The starting design was a 64-residue minibinder with three helices, set against an L,D-TPase catalytic domain-containing protein from Alphaproteobacteria. Every structure and binding outcome described here was computed, and none was measured.

Target sequence: MLTEDAAMATNVSSLFYASVLAAASTVAVWFQTSTSSAATEIASHILVDKSDRRLSLMQGQTILATFPIALGGAPEGHKSEEGDQRTPEGRYRIDWRNDKSAYHLSLHISYPDAADIARAEASGKNPGGMIMIHGQRNYLGWLAYLTQRFDWTDGCIAVTNADMDIIWNSVPDGTPIEITP

Starting binder: MSEAEELMERFVRELDEKFGELPTPEQYEELIELGEQLIANRGNPRAMNKYLDKIQKVMKKVVQ

Here is the predicted structure of the unmutated complex.
Amino acid sequence: MLTEDAAMATNVSSLFYASVLAAASTVAVWFQTSTSSAATEIASHILVDKSDRRLSLMQGQTILATFPIALGGAPEGHKSEEGDQRTPEGRYRIDWRNDKSAYHLSLHISYPDAADIARAEASGKNPGGMIMIHGQRNYLGWLAYLTQRFDWTDGCIAVTNADMDIIWNSVPDGTPIEITP
Amino acid sequence: MSEAEELMERFVRELDEKFGELPTPEQYEELIELGEQLIANRGNPRAMNKYLDKIQKVMKKVVQ
């Protein structure tokens, strides 16, 4: 599935590089070398800082990339039940993914864990689930300039489609994720 | 030009450039109305999500 955001980002990047290459003929050799080396950094873990609205891809202690995010509509506090619009806090893993997502691409976060389930059940509640890192609604990726200005999800972590493409390619299943207040 | 009309111009540009489709006059009027509602409800996530869902449905119909 091709996305509008990825296509637009690719077009702008290609235009800039083509212009630079036309201005300096000797740069063409360096450009080819640079593009082959930039493609495949794999994160060892993900850090999500809810208060700063940031998701960072880490490789050991090195920050590979940092992205602005949107959270659930009730952004403070750990998710405790289905429908509370909270984004989970704690340590989880990316345990599966969906390339046919209604939100461009989705990575599933392993909420609820056993402790989350026990806590919800002690209160007679369903803990909820299906907490993802995902992009924007299909057909509406270009609206990210509006939607990413507020916490619009039901508890998921949302990014632009361009940022989701980077995350998707850098994060294998099993990758740890830590989500802090 | 209203913010909703600016939004609609971007919708039409996006549809034309990426899908080669244009909305019908009825779809155009619907997108303007939904865009107005989206903007009027800025900062209310539940309301904005309702209008985003409706906008997405119109967009799907245009590209079919």
């Amino acid at each position: 599935m091709l996305t509008e955001d990825a296509a637009m980002a690719t077009n702008v990047s290609s235009l800039f590089y083509a212009s630079v290459l036309a201005a300096a003929s000797t740069v063409a050799v360096w450009f080819q070398t640079s593009t082959s080396s930039a493609a495949t950094e794999i994160a060892s873990h993900i850090l999500v800082d809810k208060s700063d609205r940031r998701l960072s891809l880490m490789q050991g202690q090195t920050i590979l990339a940092t992205f602005p995010i949107a959270l659930g509509g009730a952004p403070e506090g750990h998710k405790s039940e289905e429908g509370d619009q909270r984004t989970p806090e704690g340590r989880y893993r990316i345990d599966w993914r969906n390339d046919k997502s209604a939100y461009h691409l989705s990575l599933h976060i392993s909420y609820p864990d056993a402790a989350d389930i026990a806590r919800a059940e002690a209160s007679g509640k369903n803990p909820g689930g299906m907490i993802m890192i995902h992009g924007q609604r299909n057909y509406l990726g270009w609206l990210a300039y509006l939607t990413q200005r507020f916490d619009w999800t039901d508890g998921c972590i949302a990014v632009t489609n361009a940022d989701m493409d980077i995350i998707w390619n850098s994060v294998p299943d099993g990758t740890p994720i830590e989500i802090t207040p | 030009m209203s913010e909703a009309e600016e939004l609609m111009e971007r919708f039409v540009r996006e549809l034309d450039e990426k899908f080669g489709e244009l909305p019908t006059p009825e779809q155009y009027e619907e997108l303007i109305e939904l865009g107005e509602q989206l903007i009027a409800n800025r900062g209310n996530p539940r309301a904005m999500n309702k209008y985003l869902d409706k906008i997405q449905k119109v967009m799907k119909k245009v590209v079919q």

The binder gripped a short target helix and the loops on either side. From its first helix, L7, R10, F11 and E14 gathered around the target's W142, with L7 also reaching L146 and R10 reaching Y145. Its third helix ran from the target's F150, met by P45 and M48, to Y139 and L140, met by residues from I55 to V63. In between were the polar links: the binder's N49 hydrogen-bonded to the target's R137 and W152 backbone, D53 formed a salt bridge with R137, and Q56 bonded to the N138 backbone.

This design was the current lead at the outset, and each candidate was made from, and compared with, the lead of the moment.

## Candidate 1: A47K and N49T

With A47K and N49T, both in the third helix, predicted binding was weaker. Position 47 stayed clear of the target as either residue. T49 kept the hydrogen bond to the target's W152 backbone but lost those to R137. Threonine's shorter reach is a plausible cause, although the mutations were not separated. Neither was kept.

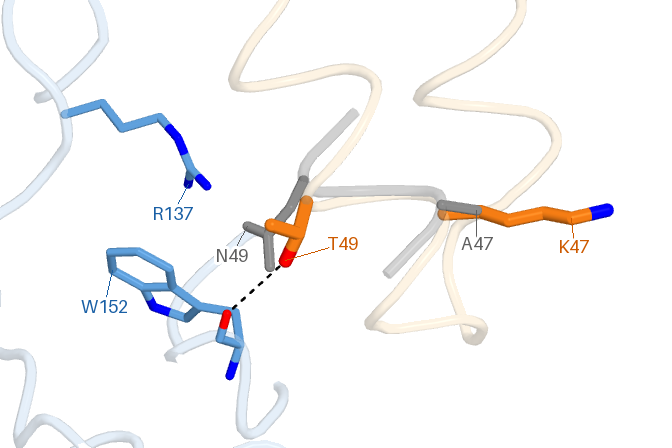
N49T, from the candidate with A47K, beside the target's R137 and W152, with the old side chain gray, the new one orange and target residues blue. Only one of the repeated predictions is pictured each time, with dashes for its possible hydrogen bonds; the description keeps to bonds found in a majority of the models.

## Candidate 2: R10K and E14W

Pairing R10K with E14W in the first helix left predicted binding about the same. K10 still met the target's Y145 but no longer W142, while the broad ring of W14 touched Y139 as well as W142. The binder's L38 and I55 also picked up contacts along the target helix. The extra packing brought no net benefit, and the lead stood.

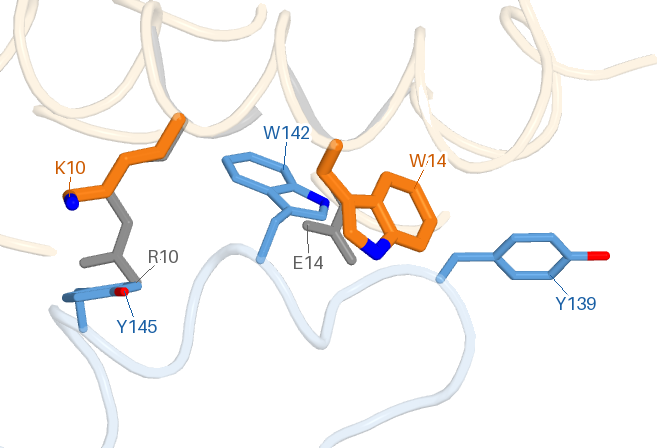
R10K and E14W near the target's Y139, W142 and Y145, with the old binder laid onto the new pose.

## Candidate 3: F11W and E14N

Predicted binding was essentially unchanged by F11W and E14N. W11 rested against the target's W142 as phenylalanine had, and the shorter N14 only grazed it. The first helix seemed to tolerate some variety around this tryptophan, but the pair was not carried forward.

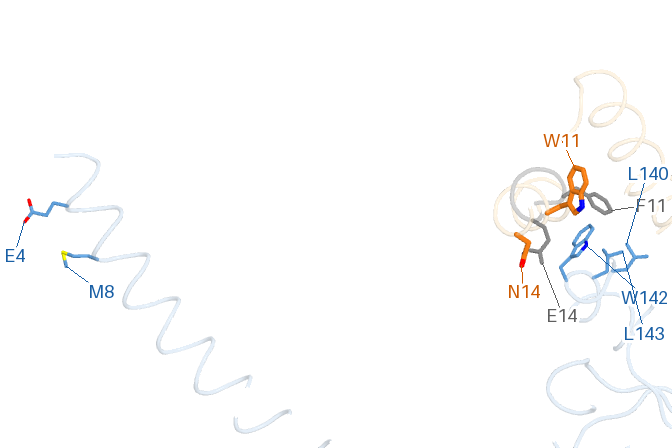
F11W and E14N with the target's E4, M8, L140, W142 and L143.

## Candidate 4: R10T and K60V

R10T and K60V also made little difference to predicted binding. The short T10 gave up arginine's contacts with the target's W142 and Y145. V60, in the third helix, still lay against the target's Y139, although the binder's Q56 slipped off L140. Neither long, positive side chain appeared essential, and the lead remained as it was.

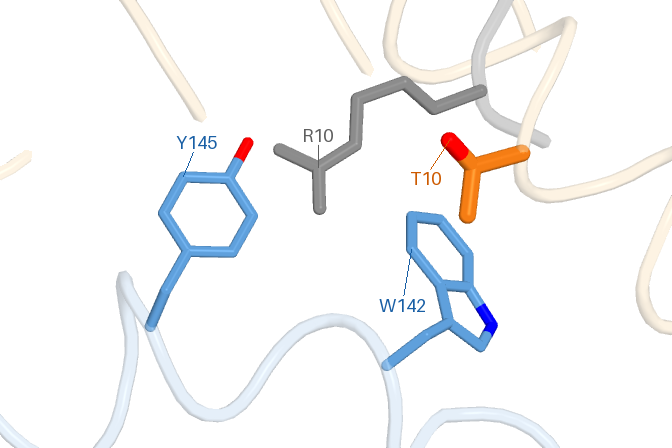
R10T beside the target's W142 and Y145.

## Candidate 5: K18R and L52Y

The combination of K18R and L52Y gave weaker predicted binding. The binder could not be placed reliably, so there were no new contacts to read. In the lead, K18 was away from the interface, while L52 sat in the middle of it against the target's R137 and T147. A bulky tyrosine might be hard to fit there, but that is a guess from a double mutant. Both were dropped.

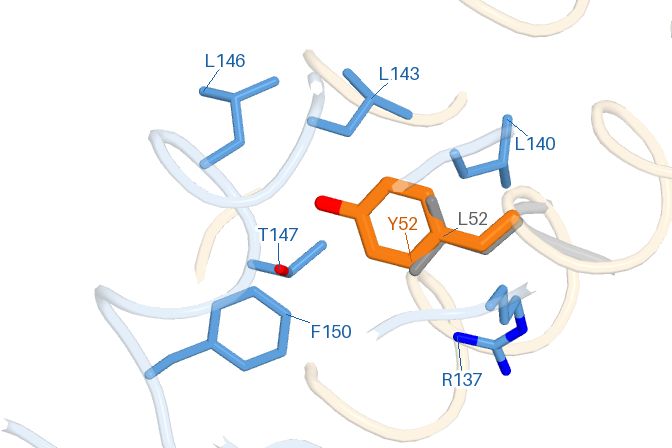
L52Y among the target's R137, L140, L143, L146, T147 and F150, with the variant laid onto the earlier design's pose.

## Candidate 6: F11R

On its own, F11R made predicted binding stronger. Phenylalanine had leaned on the target's W142, whereas arginine lay against Y145, and the binder settled into a different position. Its L38 gained the target's L146 and its M8 reached the target's A18, while R10 left Y145 and E14 left W142.

Arginine's long chain and flat tip can pack well against an aromatic ring, though the benefit may have come from the rearrangement as a whole. This candidate became the current lead.

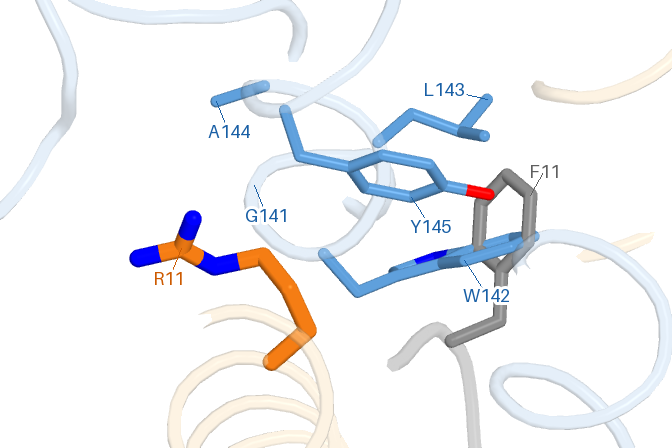
F11R beside target residues G141 through Y145, with the old binder laid onto the new pose.

## Candidate 7: M48I

Predicted binding became far weaker with M48I. Both side chains touched the target's F150, but the binder moved: its M8 traded the target's A18 for W142, and its L7 met Y145. Isoleucine branches close to the backbone and reaches less far than methionine, so it may have fitted this spot poorly despite being hydrophobic. The lead kept M48.

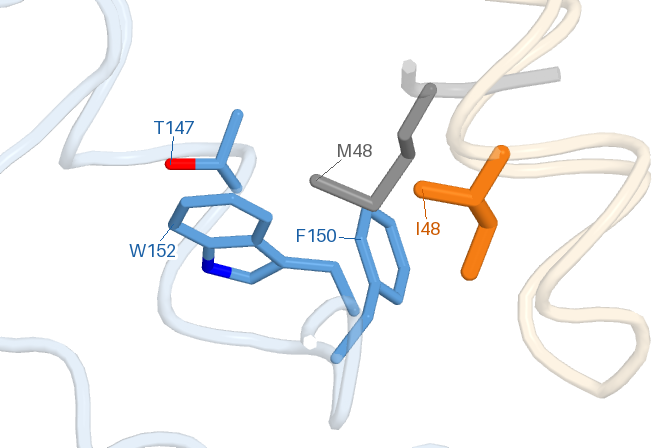
M48I with the target's T147, F150 and W152.

## Candidate 8: K60E

Reversing a charge with K60E led to weaker predicted binding. E60 still touched the target's Y139, and as the binder shifted, its I55 gained L140. These contacts do not explain the decline. Since valine had been tolerated here in candidate 4, the trouble may have been the added negative charge more than the missing lysine. The mutation was discarded.

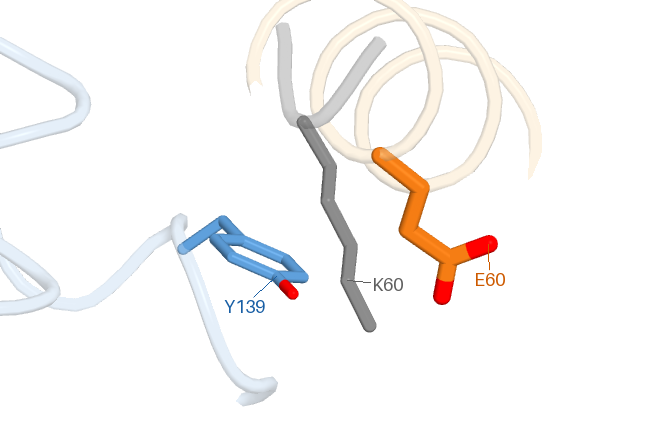
K60E beside the target's Y139, with the old binder laid onto the new pose.

## Candidate 9: L38V

L38V, in the second helix, made predicted binding far weaker. Valine still reached the target's L146, but the binder shifted, its M8 losing the target's A18 and its I55 gaining L140. Valine is shorter than leucine and less suited to helices, so it may have loosened the packing against L146 or within the binder itself. Leucine stayed.

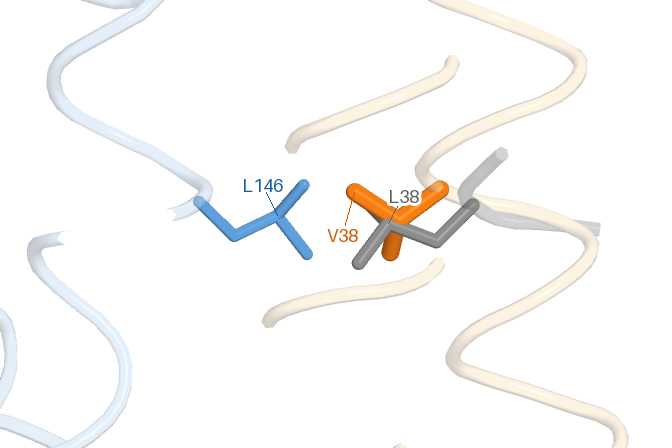
L38V next to the target's L146, with the old binder laid onto the new pose.

## Candidate 10: I55W

Introducing I55W into the third helix resulted in far weaker predicted binding. In the lead, I55 had nestled against the target's L143; with tryptophan, no dependable arrangement of the complex emerged. The large, rigid ring probably needed more room than this site offered, and it was not kept.

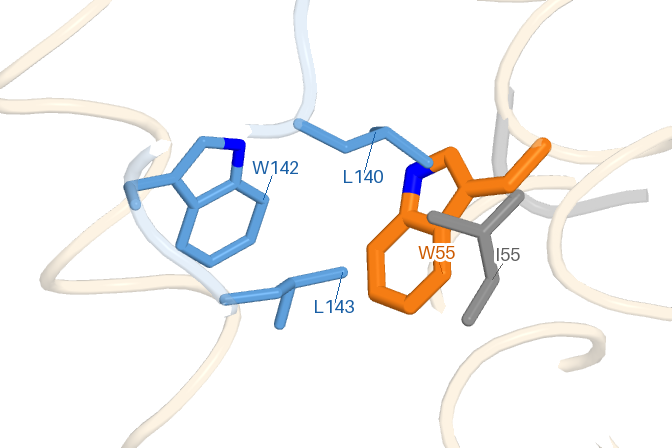
I55W with the target's L140, W142 and L143.

## Candidate 11: G43Y and M48F

Together, G43Y and M48F produced stronger predicted binding. G43, in the loop before the third helix, had only brushed the target's F150, and tyrosine now rested against it. F48 kept methionine's contact with F150 and extended to T147 and W152 as the binder repositioned.

Broad rings seem to suit this aromatic corner of the target, which would also fit the poor showing of the compact isoleucine at 48. How the gain was divided is unknown, and both mutations entered the current lead.

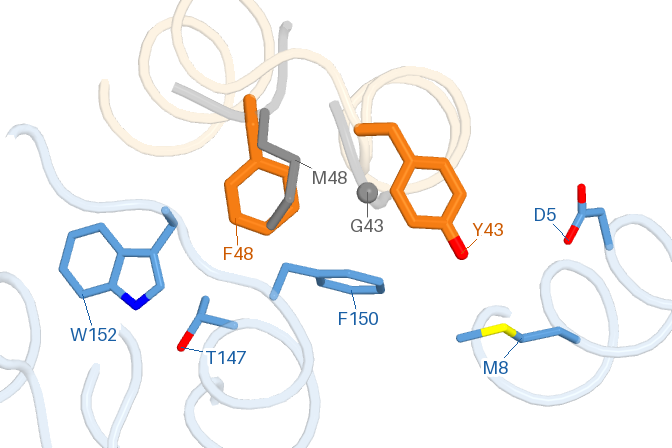
M48F and G43Y with the target's D5, M8, T147, F150 and W152.

## Candidate 12: Q56E

Predicted binding was weaker after Q56E. Glutamine had lain against the target's R137 and L140 and hydrogen-bonded to the N138 backbone. In a shifted complex, glutamate kept L140 and formed a salt bridge with R137, but lost the backbone bond. Glutamine's amide can donate a hydrogen bond and a charged carboxylate cannot, so the salt bridge was apparently a poor exchange. Q56 was retained.

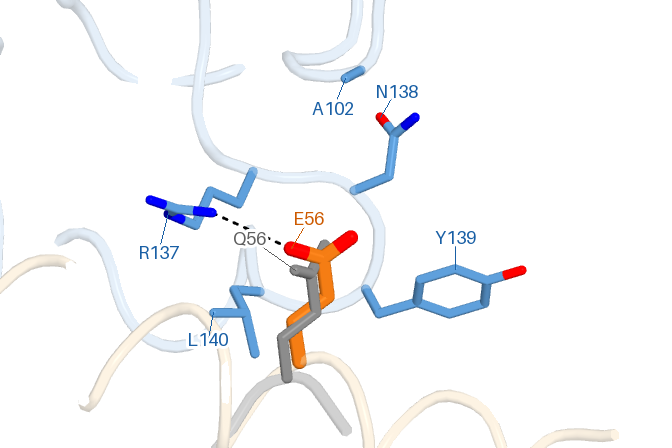
Q56E with the target's A102, R137, N138, Y139 and L140.

## Candidate 13: Y28R

Y28R left predicted binding roughly level. In the current lead, this second-helix tyrosine touched the target's V20 and L21, far along the sequence from the main site. Arginine let go of both, the binder moved, and its I32 lost the target's F16. That outlying hydrophobic patch seemed to contribute little. The lead did not change.

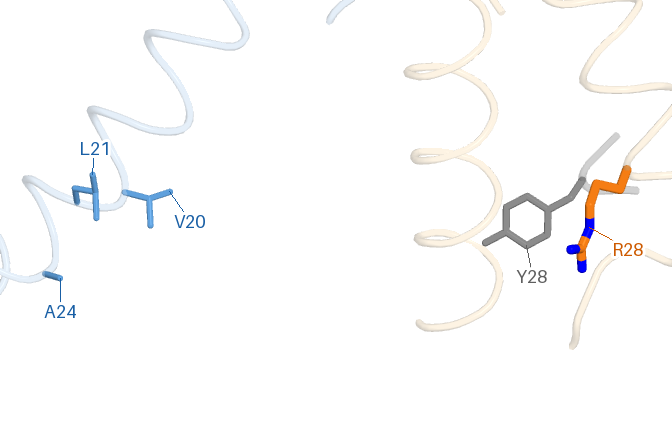
Y28R near the target's V20, L21 and A24.

## Candidate 14: Q56I

With Q56I, predicted binding was far weaker. The complex was too uncertain to show what isoleucine touched, but its side chain could not have made glutamine's hydrogen bond to the target's N138 backbone. Alongside Q56E, this suggested that the site needs a donor, with isoleucine's branched shape perhaps an added burden. Glutamine stayed again.

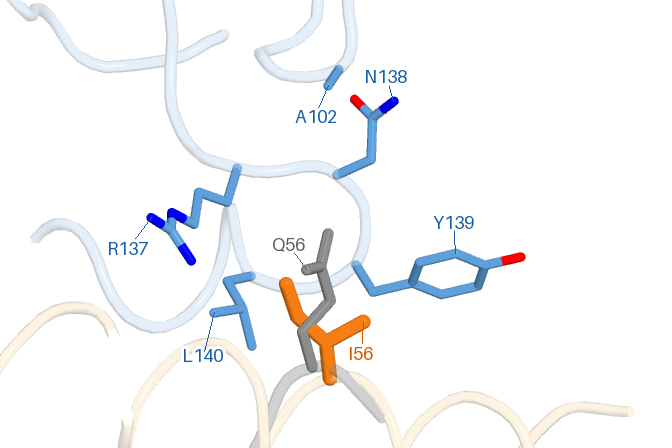
Q56I with the target's A102, R137, N138, Y139 and L140.

## Candidate 15: R11F and E36K

R11F, which restored the original residue, was combined with E36K, and predicted binding was far stronger. By this stage R11 had no lasting hold on the target. F11 now packed against the target's W142 and L143 and made a backbone hydrogen bond to Y145. The binder's L7 also bonded to Y145 through its backbone and settled against Y145 and L146. In the move, the binder's Y28 and I32 left the outlying patch.

Position 36, in the second helix, stayed off the target as either residue. The contacts therefore point toward F11, but an effect of the charge reversal cannot be excluded. Arginine had helped before positions 43 and 48 changed, so the preferred residue at 11 may depend on how the rest of the binder sits. Both mutations passed into the current lead.

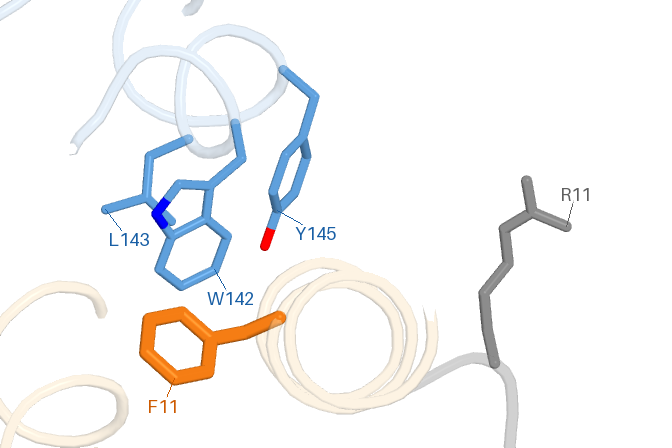
R11F with the target's W142, L143 and Y145, with the old binder laid onto the new pose.

## Candidate 16: I39V and D53E

The conservative pair I39V and D53E had no clear effect on predicted binding. V39, in the second helix, only skimmed the target's L146, which isoleucine had met more fully. E53 preserved the salt bridge with the target's R137, suggesting that either acid could serve. The lead was left alone.

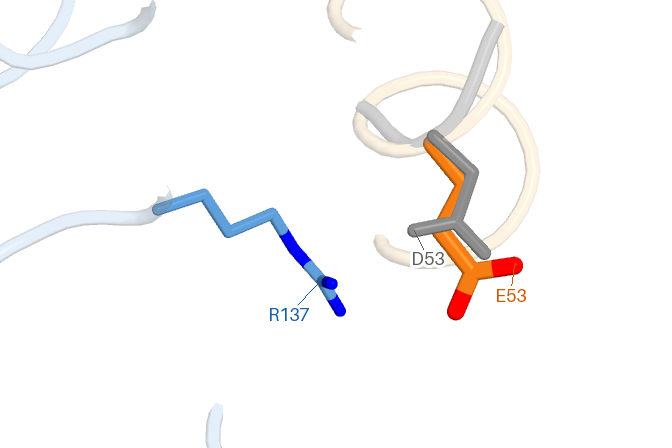
D53E beside the target's R137.

## Candidate 17: L52Y and M59L

L52Y, this time with M59L, gave weaker predicted binding. Tyrosine kept leucine's contacts with the target's R137, L140 and T147, added L143 and W152, and hydrogen-bonded to Q136 and the R137 backbone. L59 held the target's L140 but lost W142.

Elsewhere, the binder's D53, I55 and Q56 gained some packing, but Q56 lost its bond to the target's N138 backbone, L7 lost R149 and E14 lost Y145. Tyrosine may have won its contacts at the expense of others, although it was never tested alone. Neither mutation was adopted.

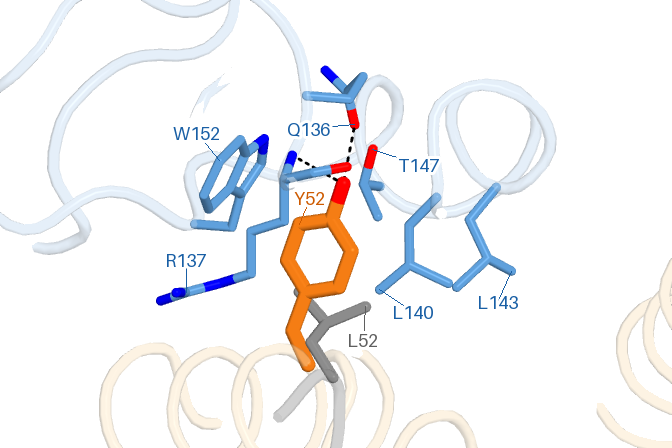
L52Y among the target's Q136, R137, L140, L143, T147 and W152.

## The resulting design

The best design overall was candidate 15: MSEAEELMERFVRELDEKFGELPTPEQYEELIELGKQLIANRYNPRAFNKYLDKIQKVMKKVVQ

It differed from the start by E36K, G43Y and M48F, position 11 having returned to phenylalanine. Its predicted binding was far stronger than the starting design's, and its interface was modelled with confidence.

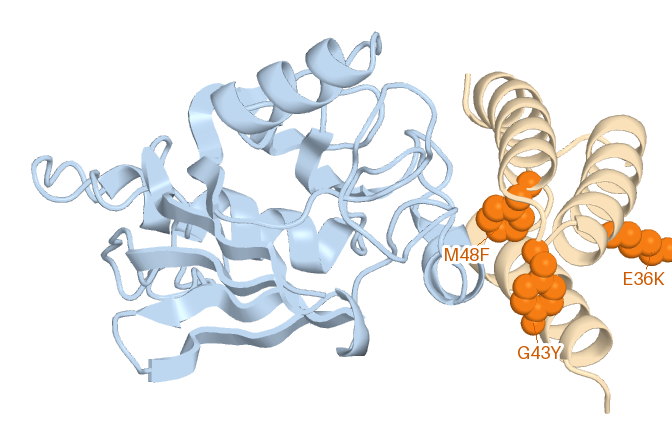
The whole final complex, with the target pale blue, the binder pale orange and side chains that differ from the start as orange spheres.

## What this target wants

The predictions favored close hydrophobic packing along the target's W142 to F150 stretch. On the binder, that meant L7 and, in the final arrangement, F11 against the target helix, with a full-length leucine at 38 against L146. The aromatic pair Y43 and F48 covered the corner formed by the target's T147, F150 and W152. Moderate-sized hydrophobic residues were favored at 52, 55 and 59, though only 55 was tested alone.

They also favored specific polar partners for the loop around the target's R137: asparagine at binder position 49, an acid at 53 and, most clearly, glutamine at 56 to bond with the N138 backbone. Positions 10, 14 and 28 looked more forgiving.

The changes they disfavored were shorter, branched side chains at 38 and 48, tryptophan at 55, glutamate at 60, loss of the amide at 56 and, less certainly, tyrosine at 52. Extra contacts were no guarantee of stronger predicted binding, particularly when they came at the cost of that backbone hydrogen bond.